# Side-chain swaps in a nanobody against EthD

The target was EthD, an ethyl tert-butyl ether degradation protein from Nectriaceae.

Target sequence: MPANTTILYPKLRDDAWFDLDYYVSKHMALVADKWAPFGLLNWQVLKFVADDGHEPEYSIGAFCTWESLEGAKEAISSPESKIIFQDIVNFSSIKPLHMMATIEGGASVGQ

Starting nanobody: EVQLVESGGGLVQAGGSLRLSCVASGIDIEDSILAWYRQPPGNERDWVATIFDENTYYADSVKGRFTVSRDNAKNTLYLQMNSLEPEDTATYYCWDIMNDIWGQGTLVTVSS

Predicted structure:
Amino acid sequence: MPANTTILYPKLRDDAWFDLDYYVSKHMALVADKWAPFGLLNWQVLKFVADDGHEPEYSIGAFCTWESLEGAKEAISSPESKIIFQDIVNFSSIKPLHMMATIEGGASVGQ
Amino acid sequence: EVQLVESGGGLVQAGGSLRLSCVASGIDIEDSILAWYRQPPGNERDWVATIFDENTYYADSVKGRFTVSRDNAKNTLYLQMNSLEPEDTATYYCWDIMNDIWGQGTLVTVSS
């Protein structure tokens, strides 16, 4: 059953920092390389926008689709993840929220 | 400098329970991504459970029987193993993924 991992980085406060260019161009490439064998199918990085002038509670989200929930669990817990987790210091000073989910529905609409 | 020490292994009858401990030094366990692995006799190490922030993940073979937890004040990771089966016989290791540090292991033997 396909699955999702969701990572949400809170809005920056005080001295906190996040290098979005590094994250998208370097870190996520590393993630794809190391986790593809565990069934990682695709990833998206989103920059959340203000709709009414108020800054969102989260600034950046990363959303990955996996062939299975078990594959996602194995990937995170694998030796291959060492280099991924060691890379965090190169783009972020903040801890994200992370969650795993089963995908309970979805479709492409036209085009 | 960074060190992980497992304890709590031993001989137990099938259906029994054990709690393993992994005491860390040189790191703060609260900031670590920690896993339990096990190596059955003559086999490779298999993933058992991971604790990552407030989330815990389990291999299907132990889900519902094993619980990973931590005590930040004691800088200790735990593995509560219930309803033990002979197939759970292995040397159990704790592993700090980010620092790539393994403990020396603690042997669990489950007799039928």

The site combined a largely helical stretch, target E70 to Q86, with a loop and strand running from target K95 to M100. Numbering is sequential along each chain, not by an antibody scheme, and residues belong to the nanobody unless marked as the target's. All structures and binding effects were computed from models rather than measured. Each variant was compared with its parent, the best design so far.

## 1. I33→V + F52→I

Predicted affinity after I33→V + F52→I: reduced. In the parent, I33 in CDR1 touched target F85, while F52 in CDR2 lay against target I76, F85 and H98. The variant could not be placed reliably, so its contacts offered no explanation. The starting design remained the parent.

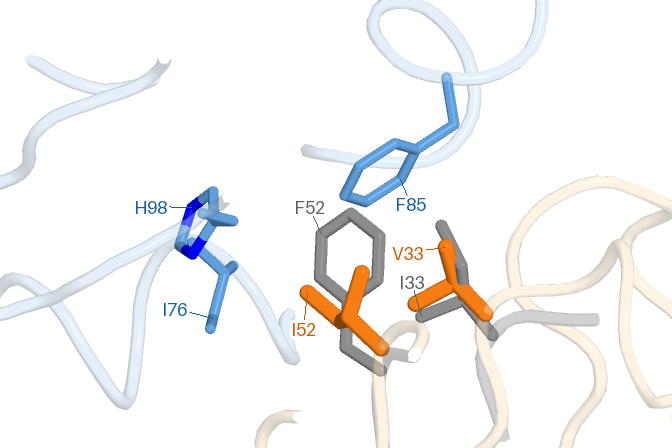
F52→I and I33→V beside target I76, F85 and H98, with old side chains gray, new ones orange and target residues blue. Only one of the repeated predictions is pictured each time, with dashes for its possible hydrogen bonds; a bond that most other predictions lack is treated as absent in the text.

## 2. I33→V + Y57→L

The I33→V + Y57→L swaps greatly enhanced predicted affinity. V33 still touched target F85, although F52 no longer did. In CDR2, L57 gave up tyrosine's hydrogen bond to target H98, kept target K73 and M100, and added target I76. An aliphatic side chain may have fitted this largely nonpolar patch better. Both swaps were kept.

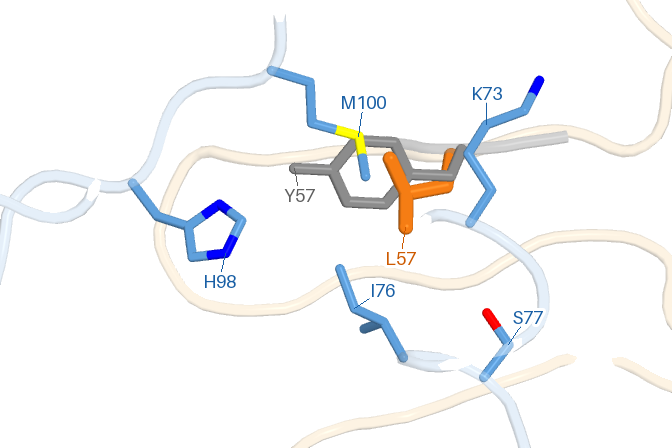
Y57→L among target K73, I76, H98 and M100.

## 3. F52→L + I97→E

With F52→L + I97→E, modelled binding suffered badly. L52 held target H98 but lost target I76, and E97 in CDR3 held target F85 but lost target S77. Partly burying a carboxylate beside an aromatic ring may have been costly. Neither swap was retained.

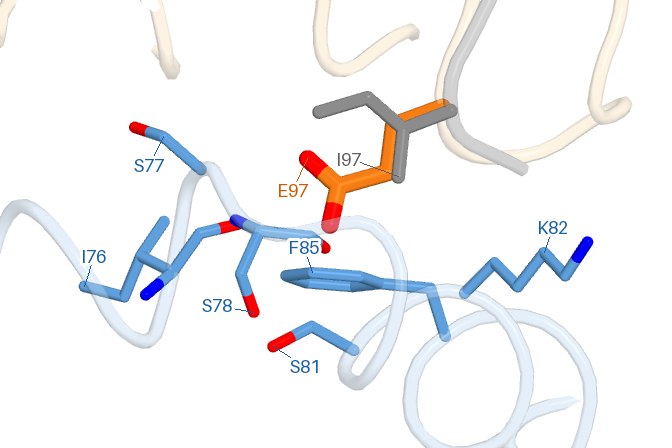
I97→E near target S77, S81, K82 and F85.

## 4. F52→T + W95→V

Computed affinity after F52→T + W95→V: sharply reduced. F52 had covered target I76 and H98, and W95 in CDR3 had rested on target S78 and P79. No dependable pose emerged, so lost packing from the two rings was only a plausible cause. The parent stood.

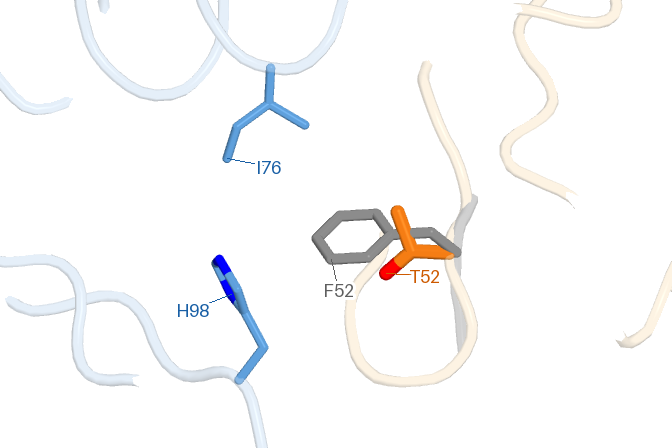
F52→T, laid onto the parent's pose, beside target I76 and H98.

## 5. N55→L + M98→K

The N55→L + M98→K swaps enhanced predicted affinity. Position 55 in CDR2 shifted from target H98 to target M100, a natural hydrophobic partner for leucine. K98 preserved methionine's packing against target F85 and its backbone hydrogen bond to target Q86. Nearby, D53 gained a hydrogen bond to target H98, I97 reached target S81, and F52 traded target I76 for F85. Both swaps entered the parent, their separate contributions unresolved.

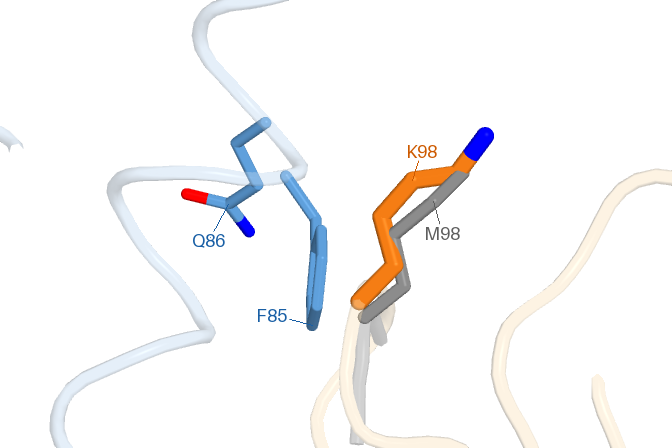
M98→K beside target F85 and Q86.

## 6. T50→L + F52→V

With T50→L + F52→V, predicted binding suffered heavily. L50 in CDR2 touched target I76 and S77 but could not make threonine's hydrogen bond to that serine, and framework W47 lost its own bond there. V52 left target F85 and only grazed target H98. Either loss could have mattered, and the pair was dropped.

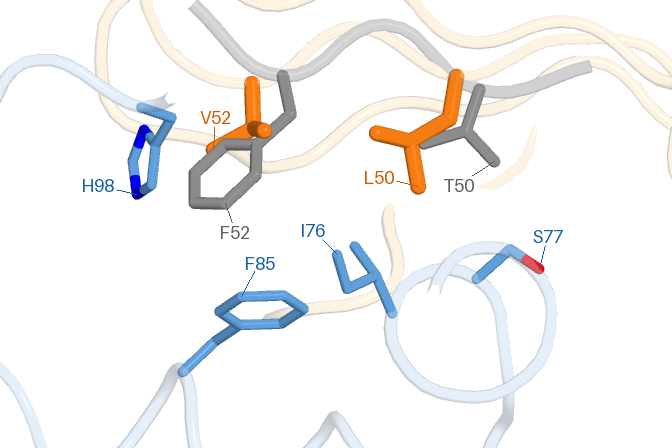
T50→L and F52→V with target I76, S77, F85 and H98.

## 7. K98→L + D100→Y

Expected affinity after K98→L + D100→Y: greatly reduced. In the parent's CDR3, K98 met target F85 and Q86, and D100 formed a salt bridge with target K82. Tyrosine could not supply that charge, though without a trustworthy pose the cause remained uncertain. The parent was unchanged.

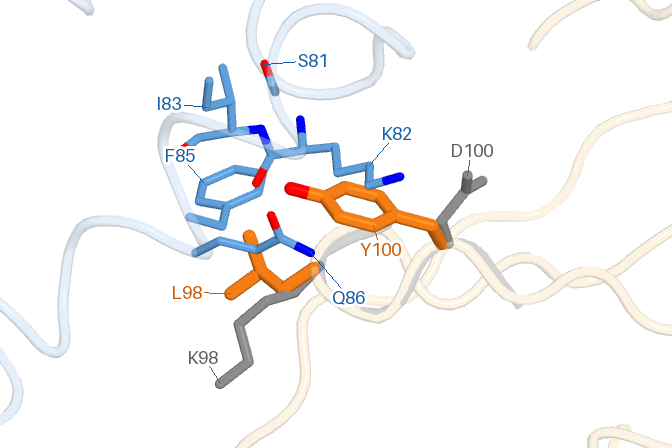
K98→L and D100→Y, laid onto the parent's pose, near target K82, F85 and Q86.

## 8. L55→V + I97→N

The L55→V + I97→N swaps strongly reduced modelled affinity. V55 touched target H98 instead of M100. N97 stayed against target F85 and hydrogen-bonded to the backbone of target S78 and K82, but lost isoleucine's packing against target S77 and S81. The new bonds apparently did not repay the lost packing, and the variant was set aside.

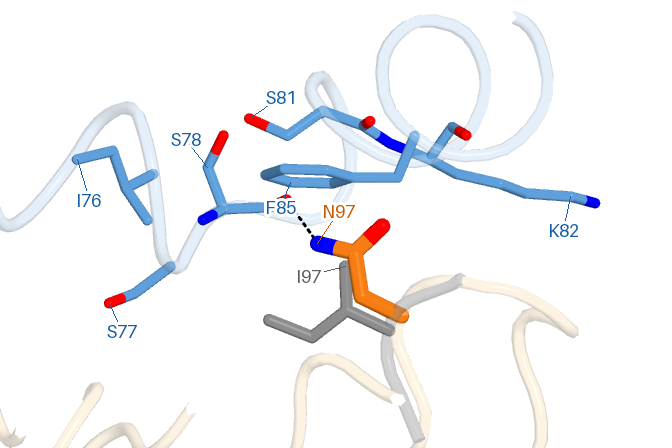
I97→N among target S77, S78, S81, K82 and F85.

## 9. V33→I + L57→Y

With the reversions V33→I + L57→Y, computed binding suffered severely. I33 kept target F85, while Y57 exchanged target I76 for M100. F52 also lost target F85, and D53 and E30 lost hydrogen bonds to target H98 and K95, respectively. The added bulk may have displaced neighbouring residues. The parent kept V33 and L57.

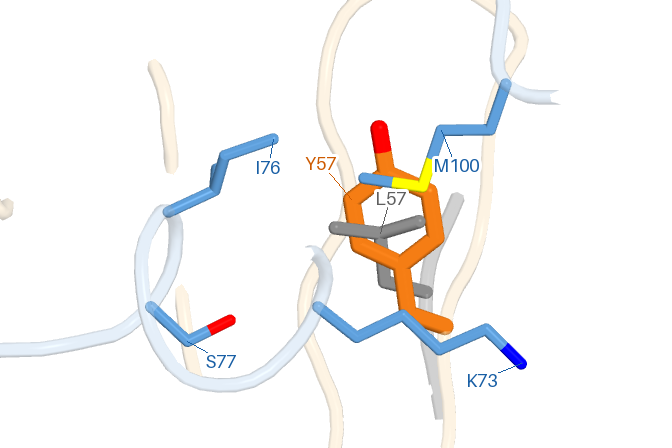
L57→Y beside target K73, I76, S77 and M100.

## 10. V33→I + K98→M

Predicted affinity after V33→I + K98→M: essentially unchanged. Both positions still touched target F85, and M98 retained the backbone hydrogen bond to target Q86 while adding packing there. Unless the swaps offset each other, this pointed to tyrosine as the main liability in variant 9. The parent stayed.

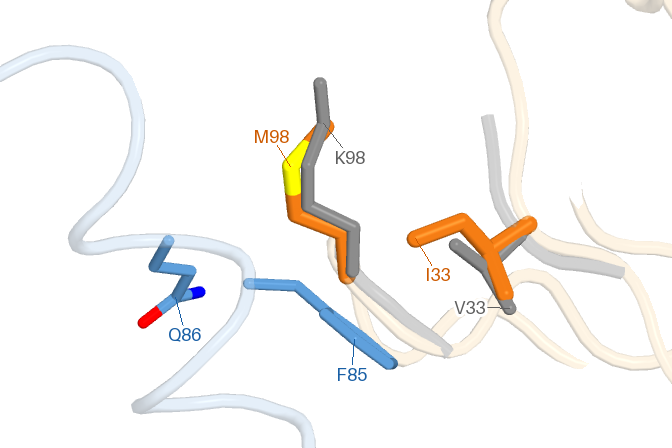
K98→M and V33→I with target F85 and Q86.

## 11. T50→A + F52→Y

The T50→A + F52→Y swaps greatly reduced expected affinity. Alanine removed the hydroxyl that had bonded to target S77, while tyrosine added one to a ring lying against target F85 and H98. The modelled placement was too uncertain to show which mattered. Neither was kept.

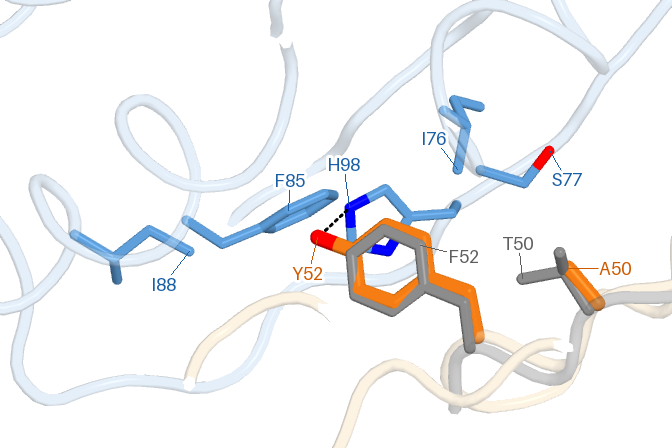
F52→Y and T50→A near target I76, S77, F85 and H98.

## 12. F52→I + L57→I

With F52→I + L57→I, predicted binding improved. I52 retained target F85 and H98, and I57 retained target K73 and I76, so the contacts did not explain the gain. Since F52→I had been part of a loss in variant 1, its effect probably depended on neighbours such as positions 55 and 57. This variant became the parent.

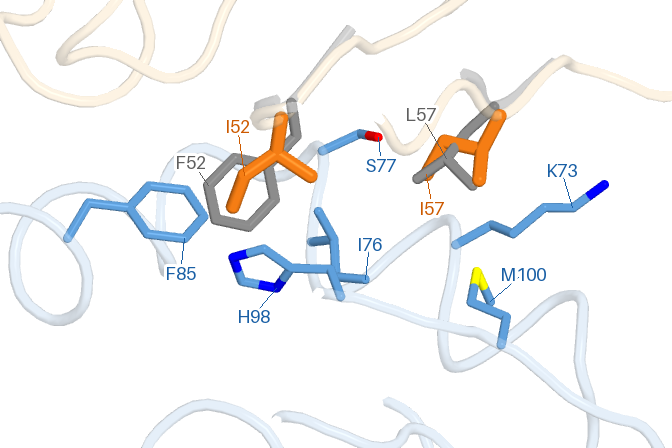
L57→I and F52→I among target K73, I76, F85 and H98.

## 13. D53→N + I97→Y

Modelled affinity after D53→N + I97→Y: much reduced. N53 in CDR2 kept the hydrogen bond to target H98 and reached target K95 and P96. Y97 lost target S81 and bonded to the backbone of target S77, while framework Y37 and W47 both lost their hydrogen bonds to that serine. The large ring may have disrupted this network. Both swaps were discarded.

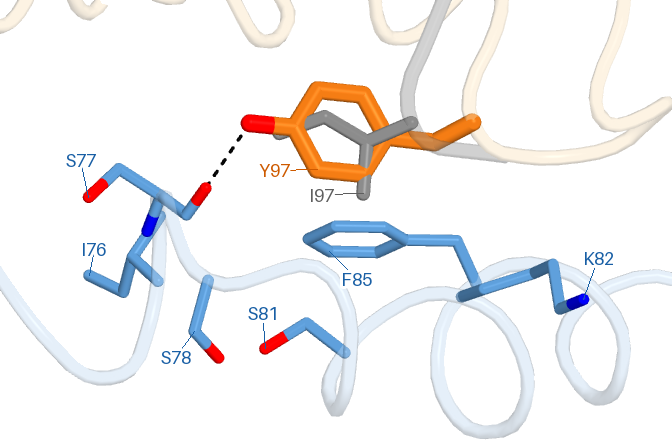
I97→Y beside target S77, S81 and F85.

## 14. L55→Y + D100→S

The L55→Y + D100→S swaps sharply reduced computed affinity. L55 had nestled against target H98 and M100, and D100 had paired with target K82. As in variant 7, removing that acid coincided with an unreliable pose, though a second swap again clouded the cause. The parent stood.

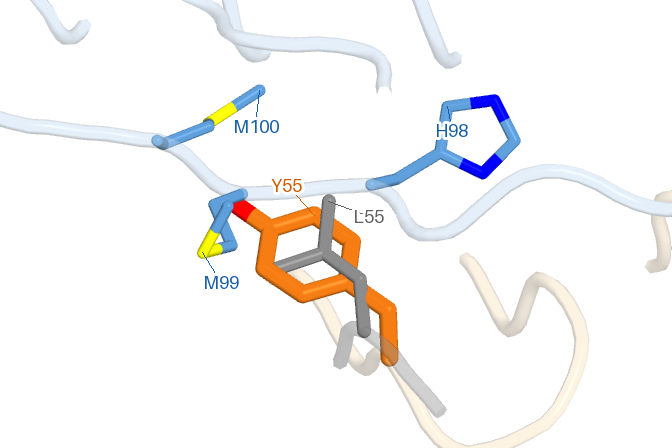
L55→Y near target H98, M99 and M100.

## 15. I57→L + K98→M

With I57→L + K98→M, expected binding suffered. L57 added target M100 to the existing contacts, and M98 matched lysine's. D53 gained a salt bridge with target K95 but stopped packing against target H98, and I97 lost target S81. These indirect losses may have outweighed the gains. Neither swap was adopted.

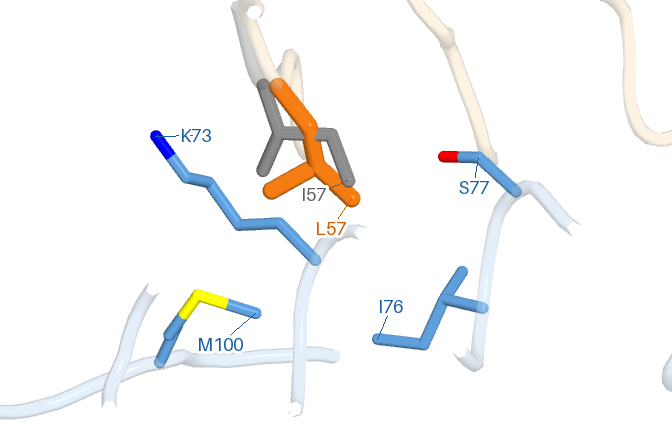
I57→L with target K73, I76, S77 and M100.

## 16. I57→F + K98→M

Predicted affinity after I57→F + K98→M: greatly reduced. F57 touched target K73, I76 and M100. Beyond the losses seen in variant 15, framework D60 lost its salt bridge with target K73, and M98 its backbone hydrogen bond to target Q86. The two variants differed only at position 57, implicating the ring in the steeper drop. The parent was retained.

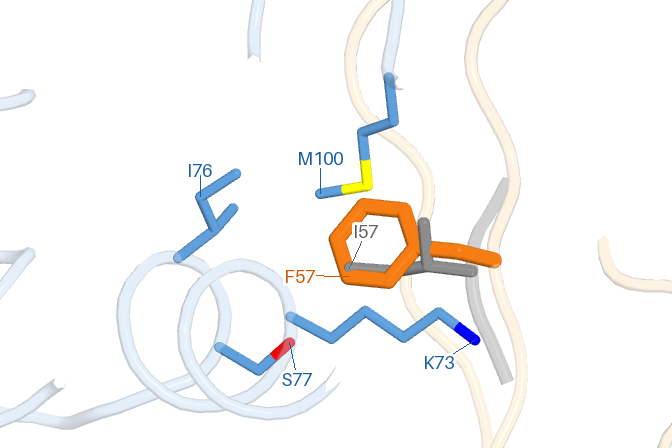
I57→F beside target K73, I76, S77 and M100.

## The resulting design

Variant 12 was the best overall, carrying I33→V + F52→I + N55→L + Y57→I + M98→K. Its interface was modelled with confidence, and it was predicted to bind far better than the starting nanobody.

Final sequence: EVQLVESGGGLVQAGGSLRLSCVASGIDIEDSVLAWYRQPPGNERDWVATIIDELTIYADSVKGRFTVSRDNAKNTLYLQMNSLEPEDTATYYCWDIKNDIWGQGTLVTVSS

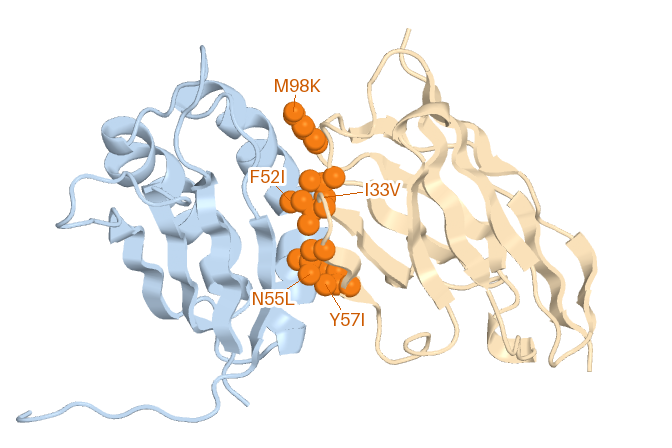
The final complex, with the target pale blue, the nanobody pale orange and side chains that differ from the start as orange spheres.

## What this target wanted from a binder

The predictions favored medium-sized aliphatic side chains across the site: I52 against target F85 and H98, L55 against target H98 and M100, I57 against target K73 and I76, and I97 against target S77, S81 and F85. Positions 33 and 98, also touching target F85, appeared more tolerant, accepting valine or isoleucine and lysine or methionine, respectively.

The favored designs also preserved hydrogen bonds from Y37, W47 and T50 to target S77, the W95 ring against target S78 and P79, and an acid at position 100 facing target K82.

The predictions argued against aromatic rings at 57, polar or bulky replacements at 97, shrinking 52 to valine or threonine, and removing the T50 hydroxyl or D100 charge. Most of these lessons were inferred from paired swaps. New hydrogen bonds did not rescue predicted binding in variants that gave up existing packing or the network around target S77.